User: The target is the Major exported protein from Planctomycetes bacterium Pan216, possibly just one domain of it: MPEIAFCTIEGVEGESNVKDQEGNIDVLQFDHDVSKDVDPLDCSKVRSDRRHSSASFIKYMDKATPVLFQKLVQGETIPSIEIKWYRQPADGSAEPEHYFTHKFESCIITSVRPSMSNALEGGPSGHHECVEFGYRQLTWTSETGGTEFTDEIRT

The starting design is a 66-residue minibinder: SIFDAYFDQFFDSVSDEQIERGRRWWLRIIEEGFAGLDSEVARRVKAEMLRALDRSFERRRRRAAN

Predicted complex (target, then binder):
């Protein structure tokens, strides 16, 4: 499917060469979850707050890697990590449509690790790494729907 | 160290014929990534990464020689 995503990490230069994304980070995979625990026998007794997972994404190993390691080692708060999602427009035009955005704020890098698959040609192989981070606030924006919602994680 | 584990996994994915190219590639990436960063933390992390790269390369090169 032609869904594509790009990440902008404040203070970190990536190596994307995609038109209008130069210097950002190509996102090869993204994982994130917000959920609630419910009693399987009585869903009306949902009393726990929603839970935010840390977020993670797969990127190429590149010049952003050393900087991300420095931020991990120092425990530096990154003001924002933003992931913009693109798809083929329904009308079939050539320009990808920015339809959705995750904006994570007050982020801490928690992991940078190799994410290697089979190095043979043709697959999702290559020199990849998984970057995992925590955050204190997340805004979801439907760019095409013109709506958004912000959730802040209290201490 | 976390850098030793990182580079060992990288070099395990690289063929015997490409380990020297892989080392040069990482030298460039580390230099480019830290270009213009001169804080004490940046210098320490860069030095640790370069040392880990060298150790990992030497371990891998010895394996390739067997």

Where do they meet?

Advisor: The binder's three helices cover a helical stretch of the target, from Thr65 to Gln74, and nearby strand and loop residues including Met61, Pro114, His127 and Glu129. All structures and binding outcomes here come from computation, not measurement.

User: What happens with Trp25Asp and Ala42Ser in the binder?

Advisor: Trp25, in helix 2, rests on target Met61, while Ala42, in helix 3, grazes target Gln70. Predicted binding is stronger, and both substitutions are carried forward. Asp25 has no steady contact, but Ser42 hydrogen-bonds to Gln70. That bond may contribute, though the pairing prevents assigning credit.

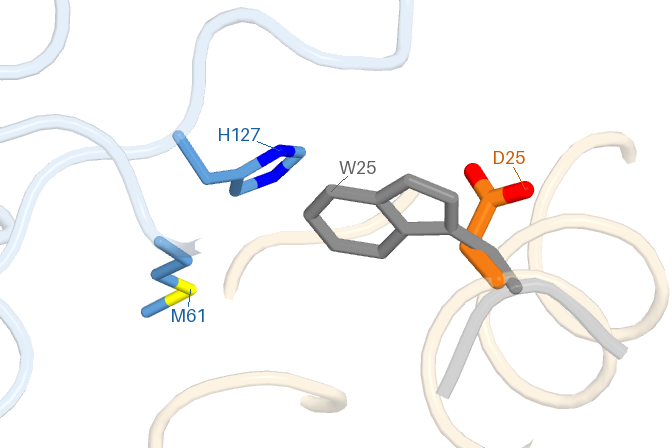
Trp25Asp near target Met61 and His127, with the old side chain gray, the new one orange and target residues blue. Each close-up shows one of several predicted models, with close polar atoms joined by dashes; some don't hold up in repeat predictions, and the text doesn't count them.

User: And Arg21Gln with Ile30Tyr?

Advisor: Both lie in helix 2, where Arg21 has no steady partner and Ile30 brushes target Pro66. Against the best design so far, the modelled interface deteriorates sharply, so the pair is dropped. Gln21 skims target Gly123, and Tyr30 presses on Pro66. The ring may be too bulky there, but either substitution could be responsible.

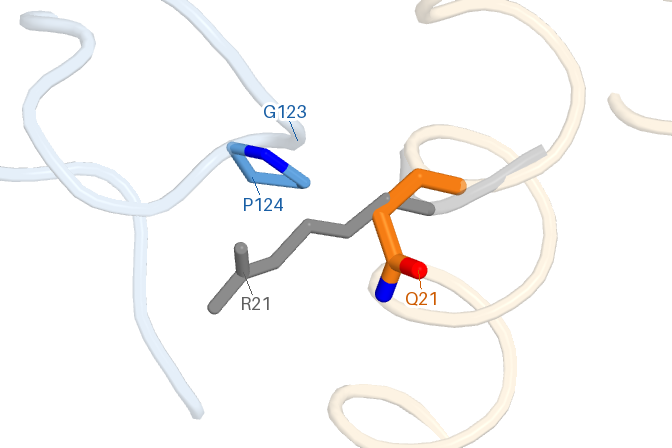
Arg21Gln beside target Gly123 and Pro124.

User: What does Gln9Ala do?

Advisor: Gln9, in helix 1, lies against target Pro114. Predicted binding is about the same, and Gln9 stays. Alanine still reaches Pro114, suggesting that the contact needs little of the longer side chain.

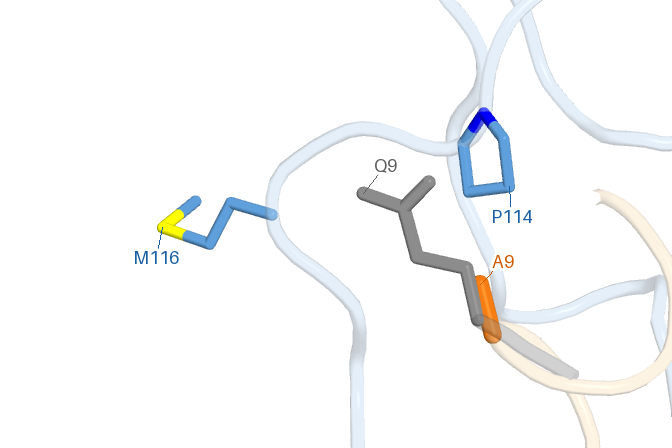
Gln9Ala with target Pro114 and Met116.

User: How about Gln18Ile?

Advisor: Gln18, in helix 2, has no lasting target contact. The substitution is expected to hurt and is not kept. Isoleucine gains a contact with target Gly122, so the contacts alone don't explain the decline.

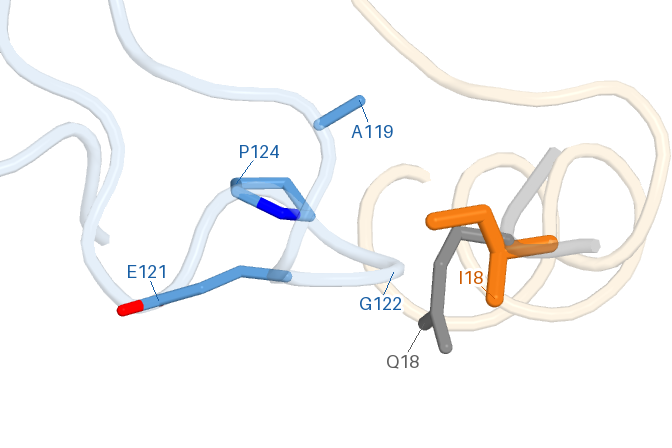
Gln18Ile near target Ala119, Glu121, Gly122 and Pro124.

User: What about Tyr6Lys with Ser42Lys?

Advisor: Tyr6, in helix 1, nestles against target Phe69, Val112, Arg113 and Pro114 and hydrogen-bonds to Glu129, while Ser42 bonds to target Gln70. This variant is far inferior by the score and is discarded. Lys6 keeps Phe69 and bonds to the Val112 backbone, but Lys42 finds no steady partner. Losing the broad aromatic packing and both original hydrogen bonds probably outweighs a new salt bridge from binder Arg28 to target Glu15.

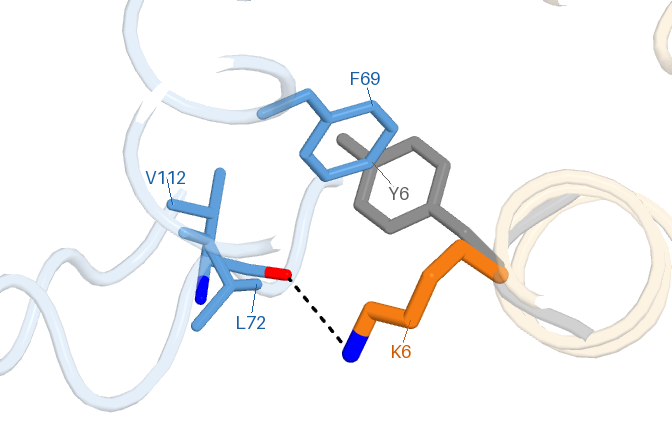
Tyr6Lys with target Phe69, Leu72 and Val112, the old binder laid onto the new pose.

User: How do Ile30Lys and Phe34Tyr fare?

Advisor: In helix 2, Ile30 lightly touches target Pro66 and Phe34 sits against it. The variant is much less likely to bind, by the model, and is set aside. It has no reliable placement, so new contacts cannot be read. Adding a charge and a hydroxyl may disturb this nonpolar patch.

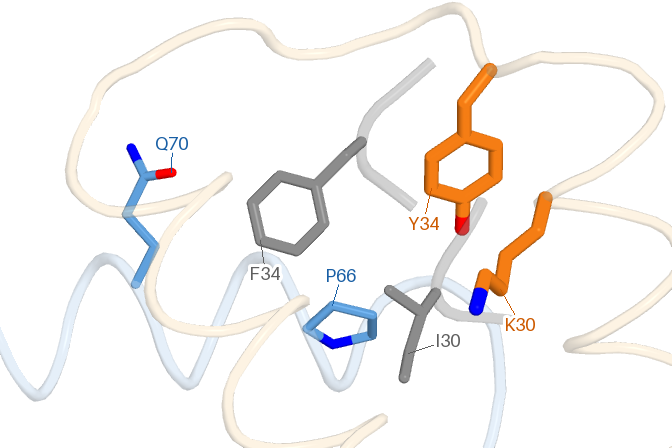
Phe34Tyr and Ile30Lys near target Pro66 and Gln70, the variant laid onto the earlier design's pose.

User: And Ile2Pro with Gly22Asn?

Advisor: Ile2, at the start of helix 1, contacts target Phe69 and Leu72, while Gly22, in helix 2, touches nothing steadily. The modelled interface improves, making this the best design so far. Pro2 only grazes target Phe69 and Val73, Asn22 skims Gly123 and Pro124, and binder Leu37 now meets target Val67. Proline often suits a helix's first turn, and replacing glycine may steady helix 2, but neither effect is isolated.

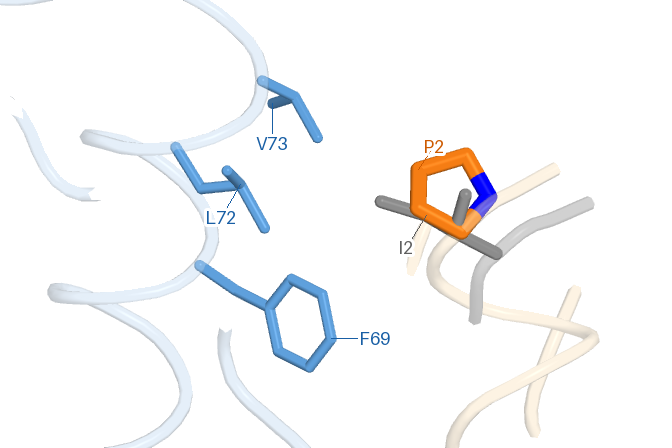
Ile2Pro beside target Phe69, Leu72 and Val73.

User: What comes of Asn22Tyr and Ser42Gln?

Advisor: Asn22 brushes target Gly123 and Pro124, and Ser42 bonds to target Gln70. Predicted binding is much weaker, so both are left behind. Tyr22 reaches target His127, but Gln42 makes only glancing contact with Gln70. The lost hydrogen bond, the larger ring or both could be the cause.

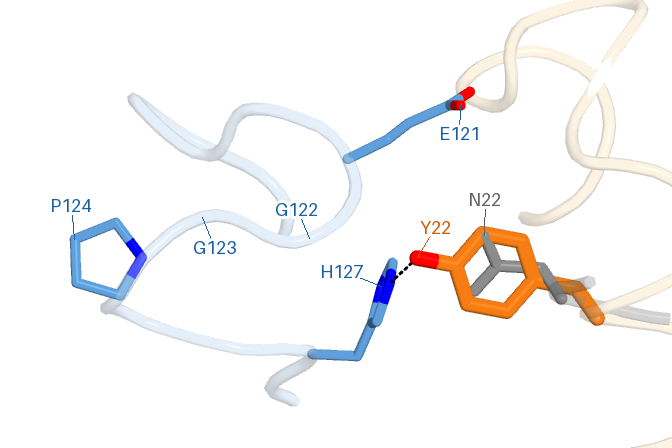
Asn22Tyr with target Glu121, Gly122, Gly123, Pro124 and His127.

User: What about Gly33Trp?

Advisor: Gly33, in helix 2, sits just within reach of target Lys63, Pro66 and Val67. The substitution is expected to hurt badly, and glycine stays. No dependable pose emerges, probably because the helix passes too close to the target to fit tryptophan.

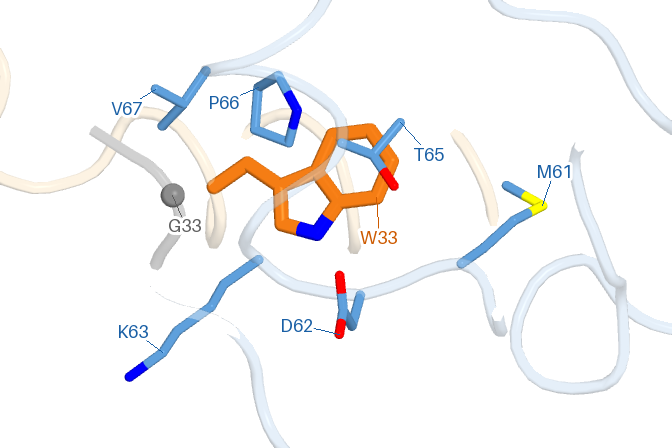
Gly33Trp with target Met61, Asp62, Lys63, Thr65, Pro66 and Val67.

User: And Ser13Gly with Asp25Trp?

Advisor: Ser13, in helix 1, grazes target Met116, Asn118 and His127, and Asp25 now rests on target Pro124. The variant is inferior by the score and is not adopted. Gly13 loses its contacts, while Trp25 spreads over target Met61, Asp62, Pro124 and Ser125. Binder Tyr6 loses target Val112, Arg113 and its bond to Glu129, which may cost more than the tryptophan adds.

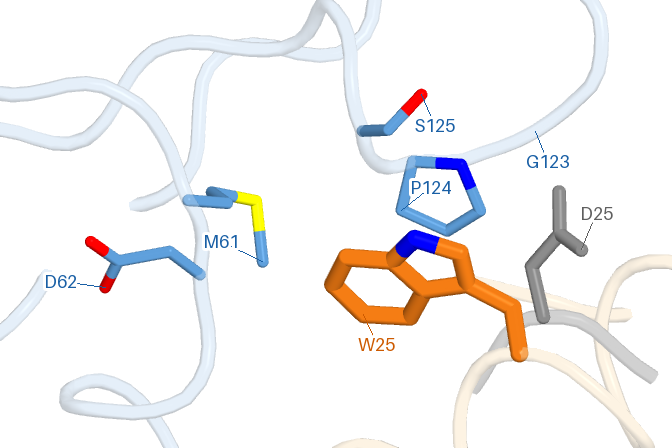
Asp25Trp with target Met61, Asp62, Gly123, Pro124 and Ser125.

User: How about Ile30Thr with Glu32Asn?

Advisor: Ile30 skims target Pro66, while its helix neighbor Glu32 leans on target Lys63 and lies near the like-charged target Glu15. By the model, binding becomes far less likely, and the pair is dropped. The pose is too uncertain to give contacts. Any relief of repulsion may be outweighed by losing isoleucine's nonpolar bulk or glutamate's contact with Lys63.

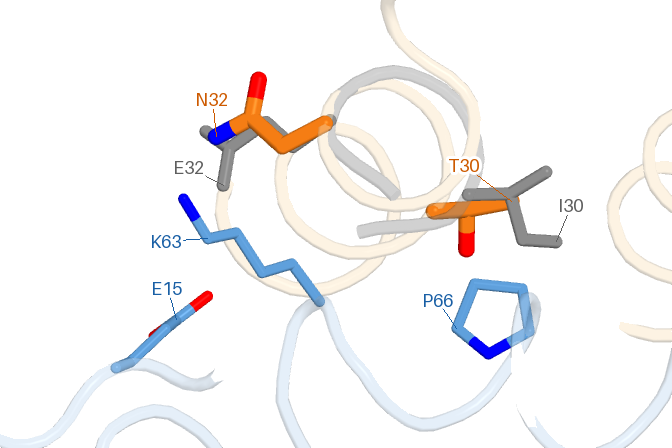
Glu32Asn and Ile30Thr near target Glu15, Lys63 and Pro66.

User: What do Ile30Tyr and Met49Lys do together?

Advisor: Ile30 brushes target Pro66, and Met49, in helix 3, covers target Pro66 and Phe69. The modelled interface deteriorates severely, and neither is kept. The variant cannot be placed with confidence. Lysine would bring a charge onto a nonpolar surface, but Tyr30 may also be to blame.

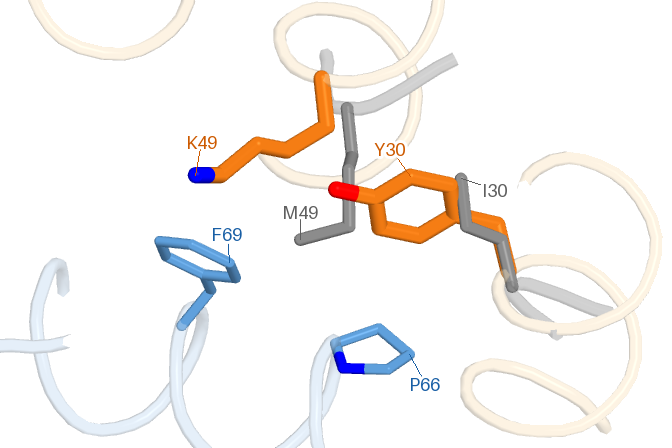
Met49Lys and Ile30Tyr near target Pro66 and Phe69.

User: And Arg21Glu with Ser42Ala?

Advisor: Arg21 now lies against target Gly122, and Ser42 bonds to target Gln70. Predicted binding is far weaker, so both original residues remain. Glu21 has no steady contact, and Ala42 cannot make the side-chain hydrogen bond. Either loss could matter, and nearby target Glu121 might also repel the new negative charge.

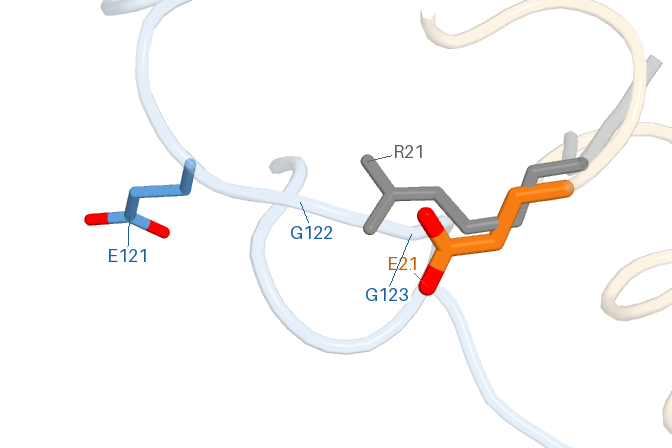
Arg21Glu beside target Glu121, Gly122 and Gly123.

User: What happens with Ser13Phe and Asn22Tyr?

Advisor: Ser13 lightly touches target Met116, Asn118 and His127, as Asn22 does target Gly123 and Pro124. The pair is expected to hurt considerably and is discarded. Phe13 settles on Met116, and Tyr22 covers target Gly122 through Pro124 and hydrogen-bonds to His127. However, binder Tyr6 loses target Val112, Arg113 and Pro114, so the rings may push helix 1 out of position.

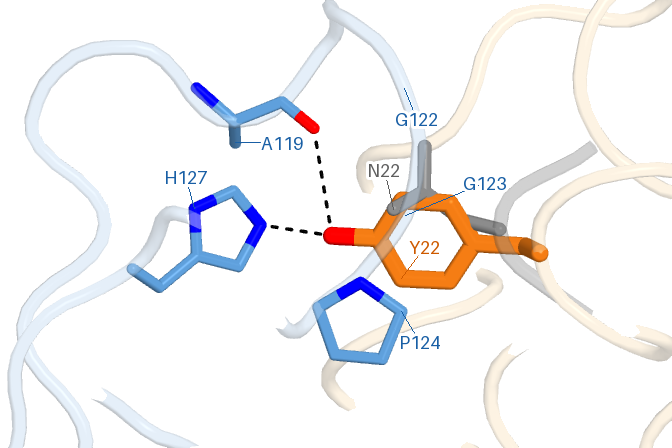
Asn22Tyr with target Ala119, Gly122, Gly123, Pro124 and His127.

User: What about Ile30Trp alone?

Advisor: Ile30 has only its light contact with target Pro66. This variant is greatly inferior by the score, and isoleucine stays. Trp30 sits more fully on Pro66, but binder Leu37 loses target Val67, and binder Gln9 loses a bond to the target Pro114 backbone. Isoleucine's size and shape may help seat the helices, which would fit the other variants at this position.

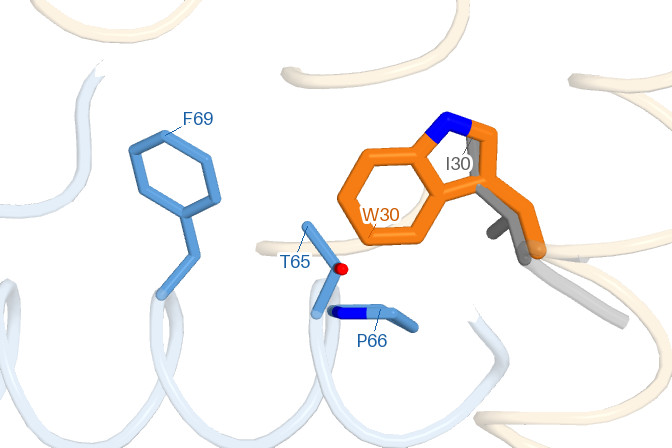
Ile30Trp with target Thr65, Pro66 and Phe69.

User: And Phe3Ile?

Advisor: Phe3, in helix 1, rests on target Phe69 and Val73. Predicted binding is stronger, and this becomes the best design so far. Ile3 keeps both partners, while binder Tyr6 gains target Thr65 and binder Val41 regains target Gln70, although Gln9 loses its bond to the target backbone. The smaller nonpolar side chain may let the helices settle more snugly.

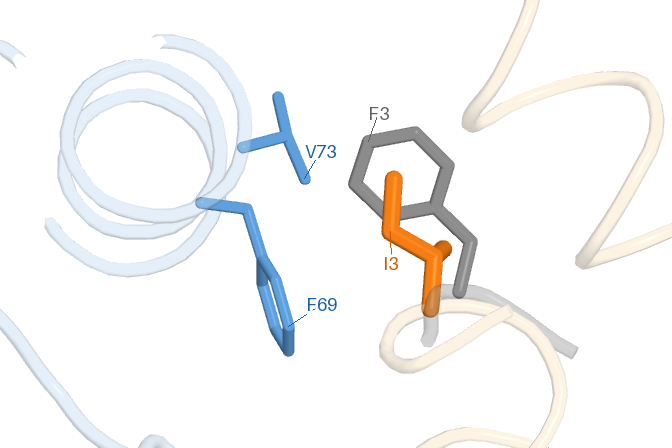
Phe3Ile against target Phe69 and Val73.

User: How do Ser15Tyr and Val45Tyr fare?

Advisor: Ser15, in a binder loop, has no steady partner, and Val45, in helix 3, fits against target Gln70, Val73 and Gln74. The variant is much less likely to bind, by the model, and is not kept. Tyr15 reaches target Leu120, and Tyr45 retains valine's partners, but binder Val41 loses Gln70. Crowding at position 45 is plausible, though not isolated.

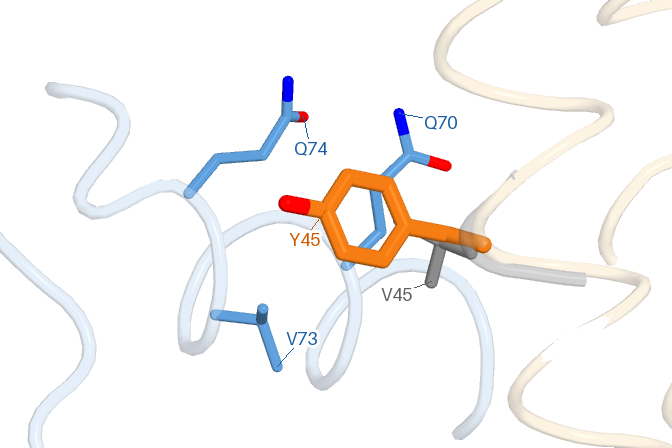
Val45Tyr against target Gln70, Val73 and Gln74.

User: What does Ser13Gly do alone?

Advisor: Ser13 now grazes target Met116, Ala119 and His127. The modelled interface deteriorates markedly, so serine stays. Gly13 has no steady contact, and despite gains elsewhere, binder Tyr6 loses target Thr65, Val112 and Arg113. Tyr6 also loses contacts in the other variants at position 13, suggesting that serine helps position helix 1.

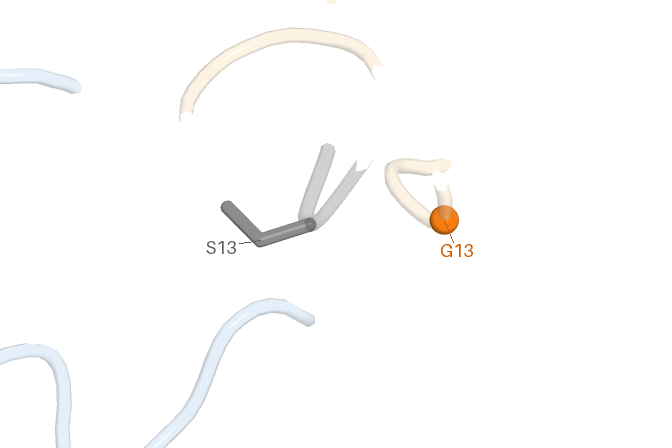
Ser13Gly, with the old binder laid onto the new pose and no target residue close enough to be drawn.

User: Which design is best overall?

Advisor: The one carrying Ile2Pro, Phe3Ile, Gly22Asn, Trp25Asp and Ala42Ser: SPIDAYFDQFFDSVSDEQIERNRRDWLRIIEEGFAGLDSEVSRRVKAEMLRALDRSFERRRRRAAN

Its predicted binding is much stronger than the starting design's, and its interface is modelled with confidence.

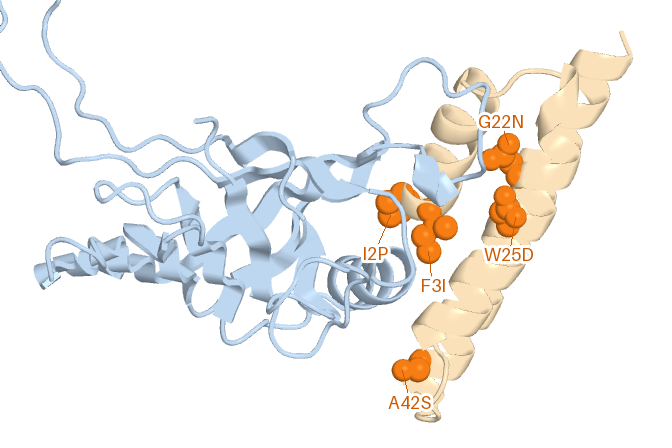
The final complex, with the target pale blue, the binder pale orange and side chains that differ from the start as orange spheres.

User: What does this target want from a binder?

Advisor: The predictions favor nonpolar cover for target Met61, Pro66, Phe69 and Val73, supplied by binder Ile3, Phe10, Trp26, Ile29, Phe34, Val45 and Met49. Among these, only position 3 is varied alone, and there isoleucine is preferred to phenylalanine. Binder Tyr6 appears central, with a ring that spans the target's helix and strand and a hydroxyl that reaches target Glu129. Around the edge, the favored design hydrogen-bonds through Ser42 to target Gln70, Arg44 to target Gln74 and Arg21 to the target Gly122 backbone.

The predictions also favor keeping the binder's Ser13, Gln18, Ile30 and Gly33, despite their sparse contacts, whereas position 9 tolerates alanine. They argue against tryptophan at 30 or 33 and glycine at 13. Less certainly, because these come in paired substitutions, they discourage aromatic rings at 13, 22 and 45 and lysine at 6, 30, 42 and 49. Extra contacts at the edge tend to bring no predicted gain when packing elsewhere is disturbed.